# Designing an antibody Fv against a RelE/StbE toxin

The target is a type II toxin-antitoxin system mRNA interferase toxin of the RelE/StbE family, from Duganella.

Target sequence: MNARWTRRAAQDRKSLFDYIEQRSVEGAISTDEEIRKMATLIADFPHLGHQGRVSGTFEFDITKQIVLVYRLRPRLQVVEFLRVIHTRRDFP

Starting Fv, numbered sequentially along each chain: VH: EVQLVESGGVLVKPGGSLKLSCAASGFTFSSYLMSWVRQTPEKRLEWVATINKAGDGTYYTDDVKGRFTVSRDNARNNLFLQMSHLRSEDTGIYYCSREQGSMGFDFWGRGTTLTVSS VL: DIQMTQSPTSLSVSVGETVTITCRISENVNNGLAWYQQKEGKSPQLLVYAGSYLADGVPSRFSGSGSGTQYSLKINSLQSEDFGNYYCQHILGPSTTFGGGTKVEIK

A model of the two together, with the target as the first chain:
Amino acid sequence: MNARWTRRAAQDRKSLFDYIEQRSVEGAISTDEEIRKMATLIADFPHLGHQGRVSGTFEFDITKQIVLVYRLRPRLQVVEFLRVIHTRRDFP
Amino acid sequence: EVQLVESGGVLVKPGGSLKLSCAASGFTFSSYLMSWVRQTPEKRLEWVATINKAGDGTYYTDDVKGRFTVSRDNARNNLFLQMSHLRSEDTGIYYCSREQGSMGFDFWGRGTTLTVSS
Amino acid sequence: DIQMTQSPTSLSVSVGETVTITCRISENVNNGLAWYQQKEGKSPQLLVYAGSYLADGVPSRFSGSGSGTQYSLKINSLQSEDFGNYYCQHILGPSTTFGGGTKVEIK
């Protein structure tokens, strides 16, 4: 499938990058690279994620603290990334 | 329009080696995951191996790890399965198949028959 | 690893009957499940993907349903061309497994 990032997911990804960058530029780059790698893997194997908290979504744990939320658009052959969530910040 | 044609299946003695080929046409080969699936004489379907679009990610069922290698040539639209240390349990019809993520195997070749027997 | 139980192993039915084939999986596969038909002497053909989507060209008398650990393929008003073997397949990551098959034959 082809990966698509919603506007909100792109904003989440940027916000997460900026948050980590305040403490470590290398940490921000490494984390964002891991997000990109996992998004590519999910586009090849969309069922790697578990059933999401929201009906019709999937979730994949990038780390214990970072969750990638997506849905499948099978007829369009698209995996749509909806959110990048920091669980200590965004999932109290 | 979409075609997948397997070749190379023959009778081989146990412990032998063999390379299967699959020629693809009618679609953009490099845009798809490709897989090998075998069918036993008892009609069971067994996934064997999958290769990603670029050819740098390979995945195998546990039974064939270390014995089989899947590869692809995107310039020539070919999928390959190199097999070694063949066992009687490897006997079957070998299909190459096309995959689009979680969409299942939407096209299958006609198969090539491998027999491993003394 | 993931265990799959496909039932029944065989069915003897008449044209016009409704057939249901069930696939039970030991883990939640999150609709990562497909159904295939294989007619005698032919390669498998995709019927249903992602649990419930009909593949292109598949008649509407076929339907897939289920979730989690149990999925079903239904054939409403079975036609003479529908006799053959049926297989479910789970897809969870790159790894995949097929069910044992169901032979659907003329009564």

Every structure and outcome here is a computed prediction, with no laboratory measurement behind it.

## The CDRs around target residues 44 to 48

In the starting design, our initial reference, heavy L33 lies against target D44 and F45, heavy Y59 against F45, and heavy S102 against P46. What happens with heavy L33V+Y59G+S102N?

Result: The modelled interface deteriorates sharply, and the variant has no reliable placement on the target. Shrinking both heavy-chain neighbours of F45 may remove important nonpolar contact, though the three swaps cannot be judged separately.

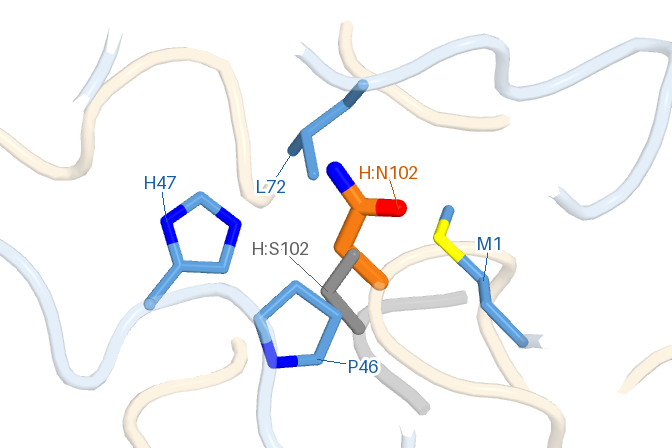
Heavy S102N near target M1, P46, H47 and L72; in close-ups, the old side chain is gray, the new one orange and the target's residues blue. These views use one predicted model apiece and draw its polar contacts as dashes; a bond that most other predictions lack is treated as absent in the text.

Heavy K53 grazes target M1 and D44, while light I91 and L92 only brush target H47. How does heavy K53E + light I91H+L92P fare?

Result: Predicted affinity is much lower, again without a trustworthy binding mode. Glutamate could repel target D44, and proline could distort light CDR3, but neither explanation is tested alone.

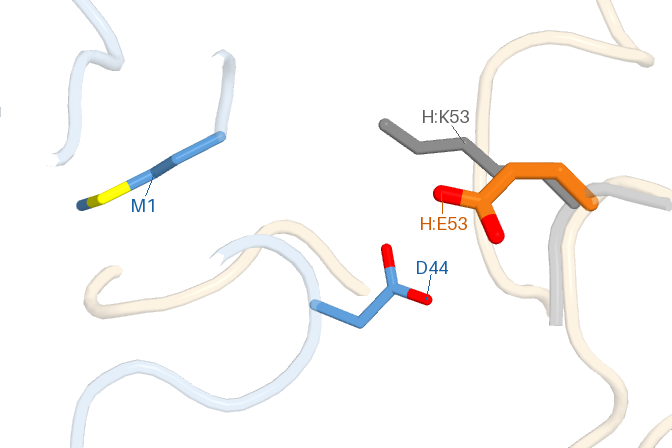
Heavy K53E beside target M1 and D44, with the variant superposed on the reference pose.

Light L33 makes no consistent contact with the target. What if it changes along with the same two residues at the edge of target H47, in light L33V+I91Y+L92R?

Result: The modelled interaction gets stronger, and this variant becomes the reference. Light Y91 and R92 both rest against H47, and the backbone of R92 hydrogen-bonds to that of target L48. Light V33 stays out of contact, and heavy S102 leaves target P46. Fuller coverage of the histidine ring plausibly explains the gain.

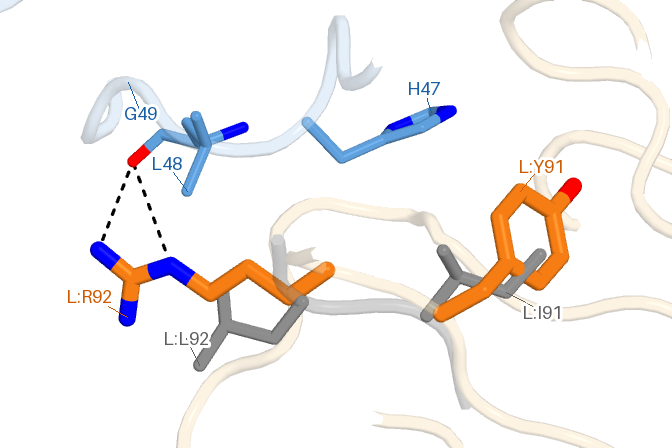
Light L92R and I91Y with target H47, L48 and G49.

Heavy Q100 started out against target Q77, and light R92 now engages target H47 and L48. What does heavy Q100V + light R92W do?

Result: The pair is predicted to be severely damaging, leaving no dependable pose. Both swaps exchange a flexible polar side chain for a stiffer nonpolar one, and either could be responsible.

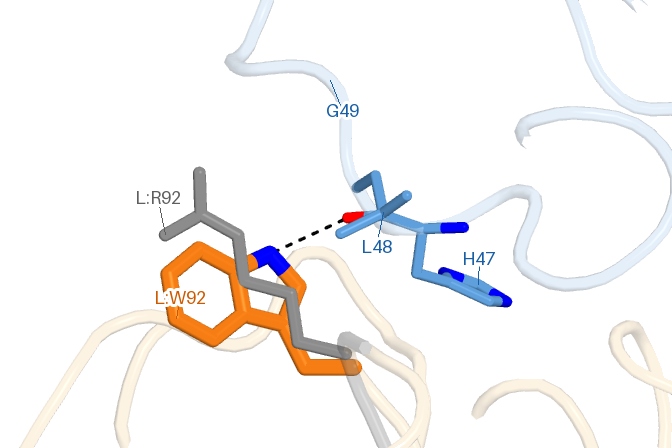
Light R92W with target H47, L48 and G49.

Heavy Y59 sits against target F45. How does a methionine compare, in heavy Y59M?

Result: The modelled interaction gets weaker. Methionine still reaches F45, and light N30 and G93 even gain hydrogen bonds to the target backbone. A flat aromatic ring probably suits the phenylalanine better than a flexible chain does.

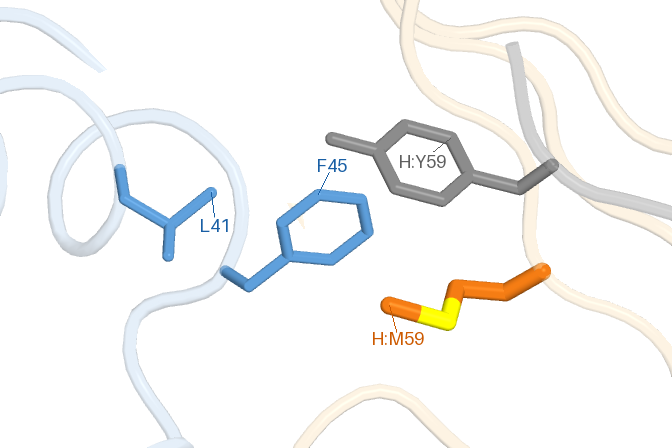
Heavy Y59M near target L41 and F45.

In the reference, heavy M103 leans on target Q77, while light R92 holds target H47 and L48. What follows from heavy M103T + light R92Y?

Result: Predicted affinity falls steeply. The shorter heavy T103 hardly reaches Q77. Light Y92 touches H47 and L48 but lacks the backbone hydrogen bond, and a new one between heavy Q100 and target M1 apparently cannot compensate. Either loss may matter.

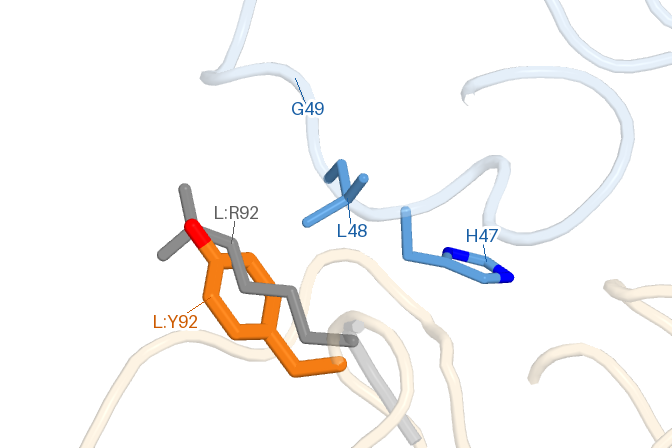
Light R92Y beside target H47, L48 and G49.

## The light chain facing H47 and P74

Light Y91 rests on target H47. What is the effect of an acidic side chain there, in light Y91E?

Result: The modelled interface deteriorates. Glutamate only skims H47. Although a carboxylate can pair with histidine, this position seems to benefit more from tyrosine's broad surface.

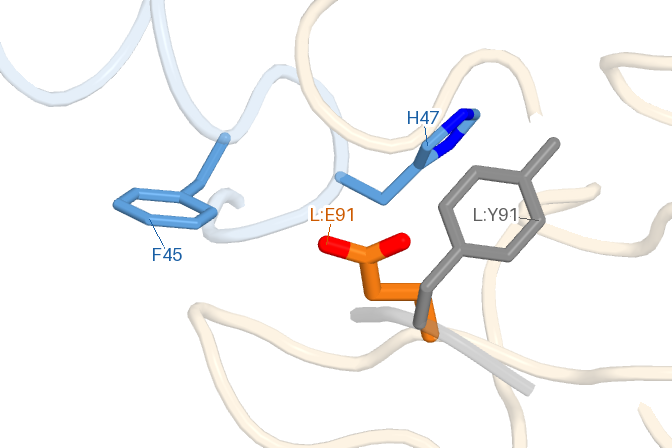
Light Y91E with target F45 and H47.

Light Y49, a framework residue, lies against target P74, and light L54 grazes target R75. How does light Y49R+L54R perform?

Result: Predicted affinity is lower. Light R49 makes only glancing contact with target P74 and Q77, and light R54 has no stable partner. Losing a favorable tyrosine-proline contact could contribute, as could adding positive charge near R75.

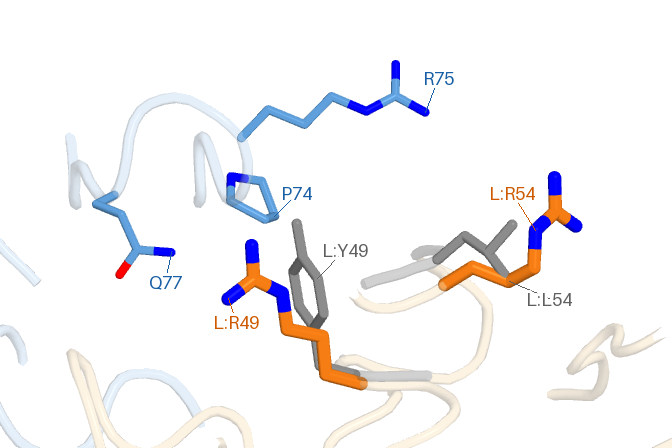
Light Y49R and L54R near target P74, R75 and Q77.

## Heavy CDR3 and the neighbouring light loops

Heavy S102 currently touches target M1. What does an extra methyl group do, in heavy S102T?

Result: The swap is predicted to be tolerated, with no clear gain, so serine stays. Threonine contacts target M1, P46 and H47, a reminder that touching more residues need not improve a design.

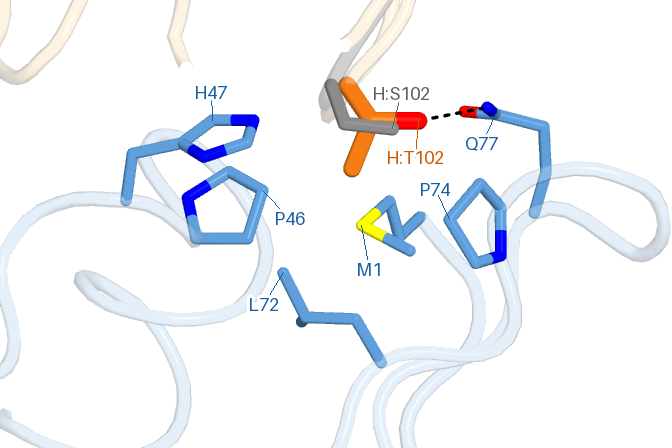
Heavy S102T among target M1, P46, H47, L72, P74 and Q77.

Heavy E99 only just reaches target F45, and light A50 brushes target H47 and P74. What comes of heavy E99F + light A50T?

Result: The modelled interface improves, and both swaps enter the reference. Heavy F99 settles against F45, and light T50 against H47. Replacing a charge with an aromatic ring beside phenylalanine makes chemical sense, though this variant cannot apportion the credit.

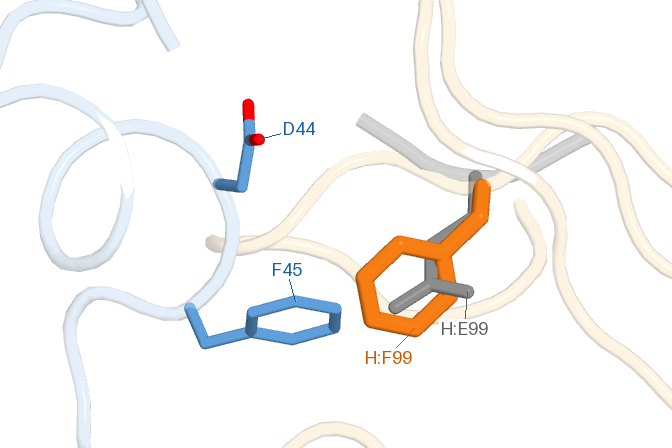
Heavy E99F next to target D44 and F45.

Light V29 sits at the fringe of target H47, while light Y91 presses against it. What about light V29I+Y91S?

Result: This combination is predicted to be damaging. Light I29 remains peripheral, and light S91 scarcely meets H47. Light T50 and R92 also lose their packing against it, and light G32 loses a hydrogen bond to it. As with Y91E, removing the ring is the likely cause, and the tyrosine may help position its neighbours.

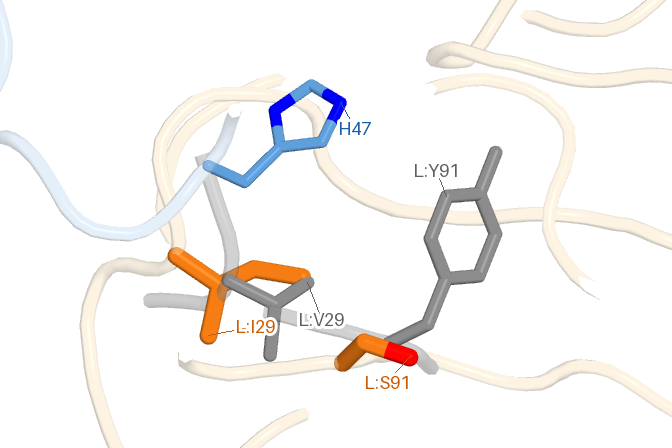
Light Y91S and V29I around target H47.

In the present reference, heavy S102 touches target M1 and P74 and hydrogen-bonds to Q77. How does heavy S102W change things?

Result: The swap is predicted to be advantageous and is carried forward. Tryptophan lies against M1 and P74, giving up the bond to Q77. Heavy K53 gains a hydrogen bond to target N2, while light G32 loses its bond to target H47. A large nonpolar side chain probably covers the methionine and proline better than serine can.

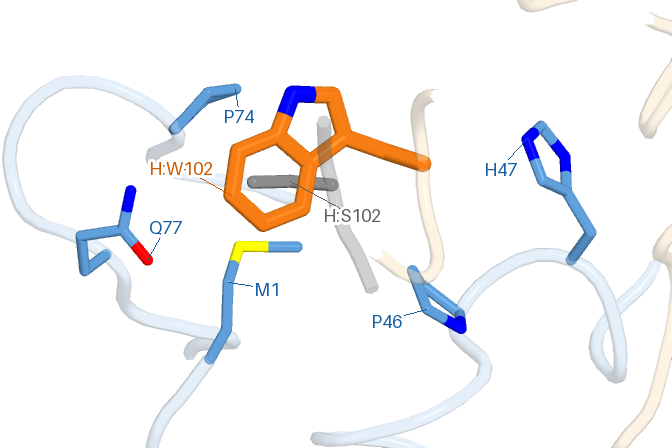
Heavy S102W with target M1, P46, H47, P74 and Q77.

Light T50 rests against target H47. What happens on restoring the original residue with light T50A?

Result: Predicted affinity is essentially unchanged, and the reference keeps threonine. Alanine has little contact with H47, while new hydrogen bonds join heavy Y32 to target Q77 and the heavy W102 backbone to H47. This suggests that heavy E99F supplied most of the earlier paired gain, although the background has since changed.

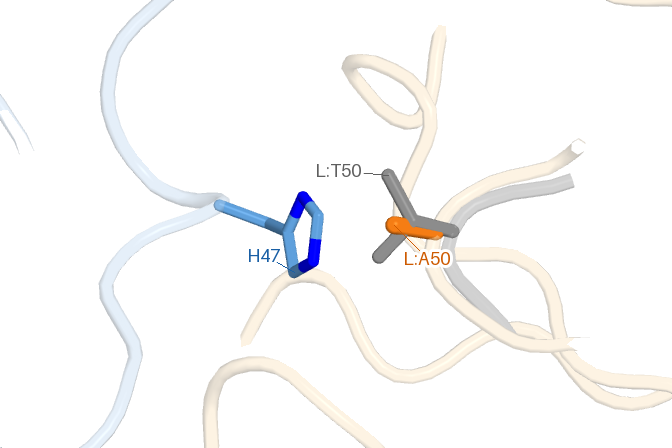
Light T50A beside target H47.

Heavy W102 covers target M1 and P74, and light P94 lies against target F45. Where does heavy W102N + light P94I lead?

Result: The modelled interaction gets far weaker. Heavy N102 keeps M1 and hydrogen-bonds to target Q77, but loses P74; light I94 still meets F45. Light R92 gains a hydrogen bond to the target H47 backbone, whereas light N30 loses one, and heavy K53 loses its bonds to target M1 and N2. Reduced nonpolar coverage, a looser light CDR3 without its proline, or both could be to blame.

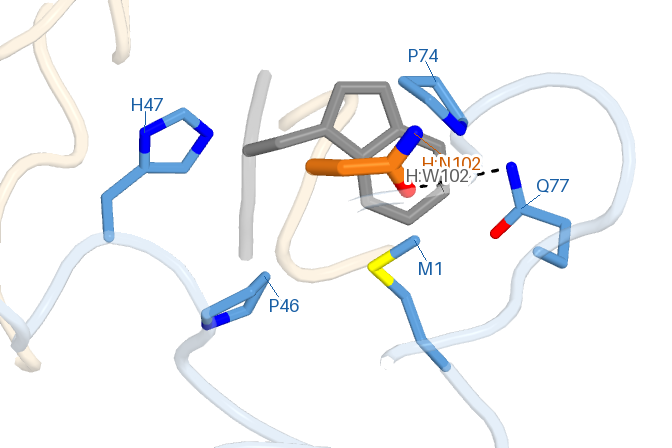
Heavy W102N near target M1, P46, H47, P74 and Q77.

Light R92 contacts target H47 and pairs backbone to backbone with L48. How does the original leucine compare, in light R92L?

Result: Predicted affinity drops. Leucine still lies against H47, but the hydrogen bonds to the L48 backbone from both light 92 and light N30 disappear. Arginine may support a loop arrangement that lets these bonds form.

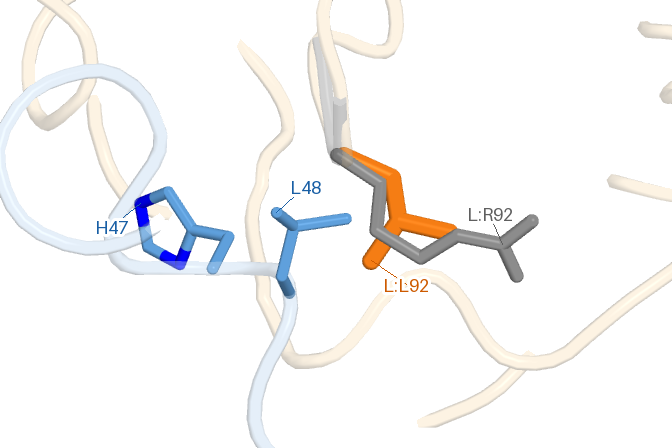
Light R92L with target H47 and L48.

Heavy W102 presents an aromatic surface to target M1 and P74. What does a branched aliphatic residue do, in heavy W102I?

Result: The modelled interface holds about level, so tryptophan stays. Isoleucine contacts target M1, L72 and P74, and its backbone hydrogen-bonds to H47. Nonpolar bulk seems to matter here more than aromaticity.

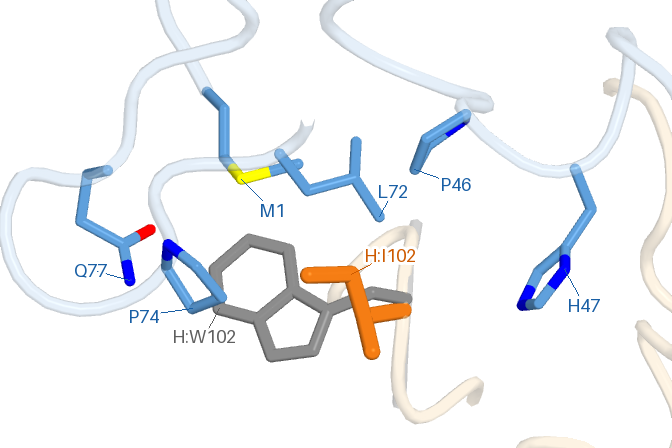
Heavy W102I among target M1, P46, H47, L72, P74 and Q77.

## What this target wants

The best design carries heavy E99F+S102W and light L33V+A50T+I91Y+L92R. Its modelled interaction is far stronger than the starting design's, although confidence in the predicted interface is only moderate.

Its sequence: VH: EVQLVESGGVLVKPGGSLKLSCAASGFTFSSYLMSWVRQTPEKRLEWVATINKAGDGTYYTDDVKGRFTVSRDNARNNLFLQMSHLRSEDTGIYYCSRFQGWMGFDFWGRGTTLTVSS VL: DIQMTQSPTSLSVSVGETVTITCRISENVNNGVAWYQQKEGKSPQLLVYTGSYLADGVPSRFSGSGSGTQYSLKINSLQSEDFGNYYCQHYRGPSTTFGGGTKVEIK

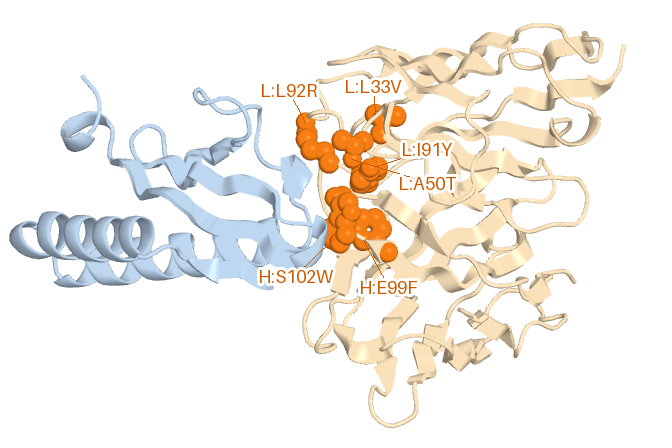
The whole final complex, with the target pale blue, the binder pale orange and side chains that differ from the start as orange spheres.

The predictions favor surrounding target F45 with nonpolar surface: aromatic rings at heavy 59 and probably heavy 99, alongside heavy L33 and light P94. Target M1 and P74 suit a substantial hydrophobic residue at heavy 102, either tryptophan or isoleucine. Around target H47, the favored residues are tyrosine at light 91 and arginine at light 92, while light 50 accepts alanine or threonine. Hydrogen bonds complete the modelled interface, from light N30 to the backbone of target H47, L48 and G49, from light R92 to L48, and from heavy K53 to target M1 and N2.

The predictions argue against methionine at heavy 59, glutamate at light 91 and leucine at light 92. More tentatively, because these swaps came in combinations, they discourage serine at light 91, aromatics or proline at light 92, asparagine at heavy 102, an acid at heavy 53, and arginines facing target P74 and R75.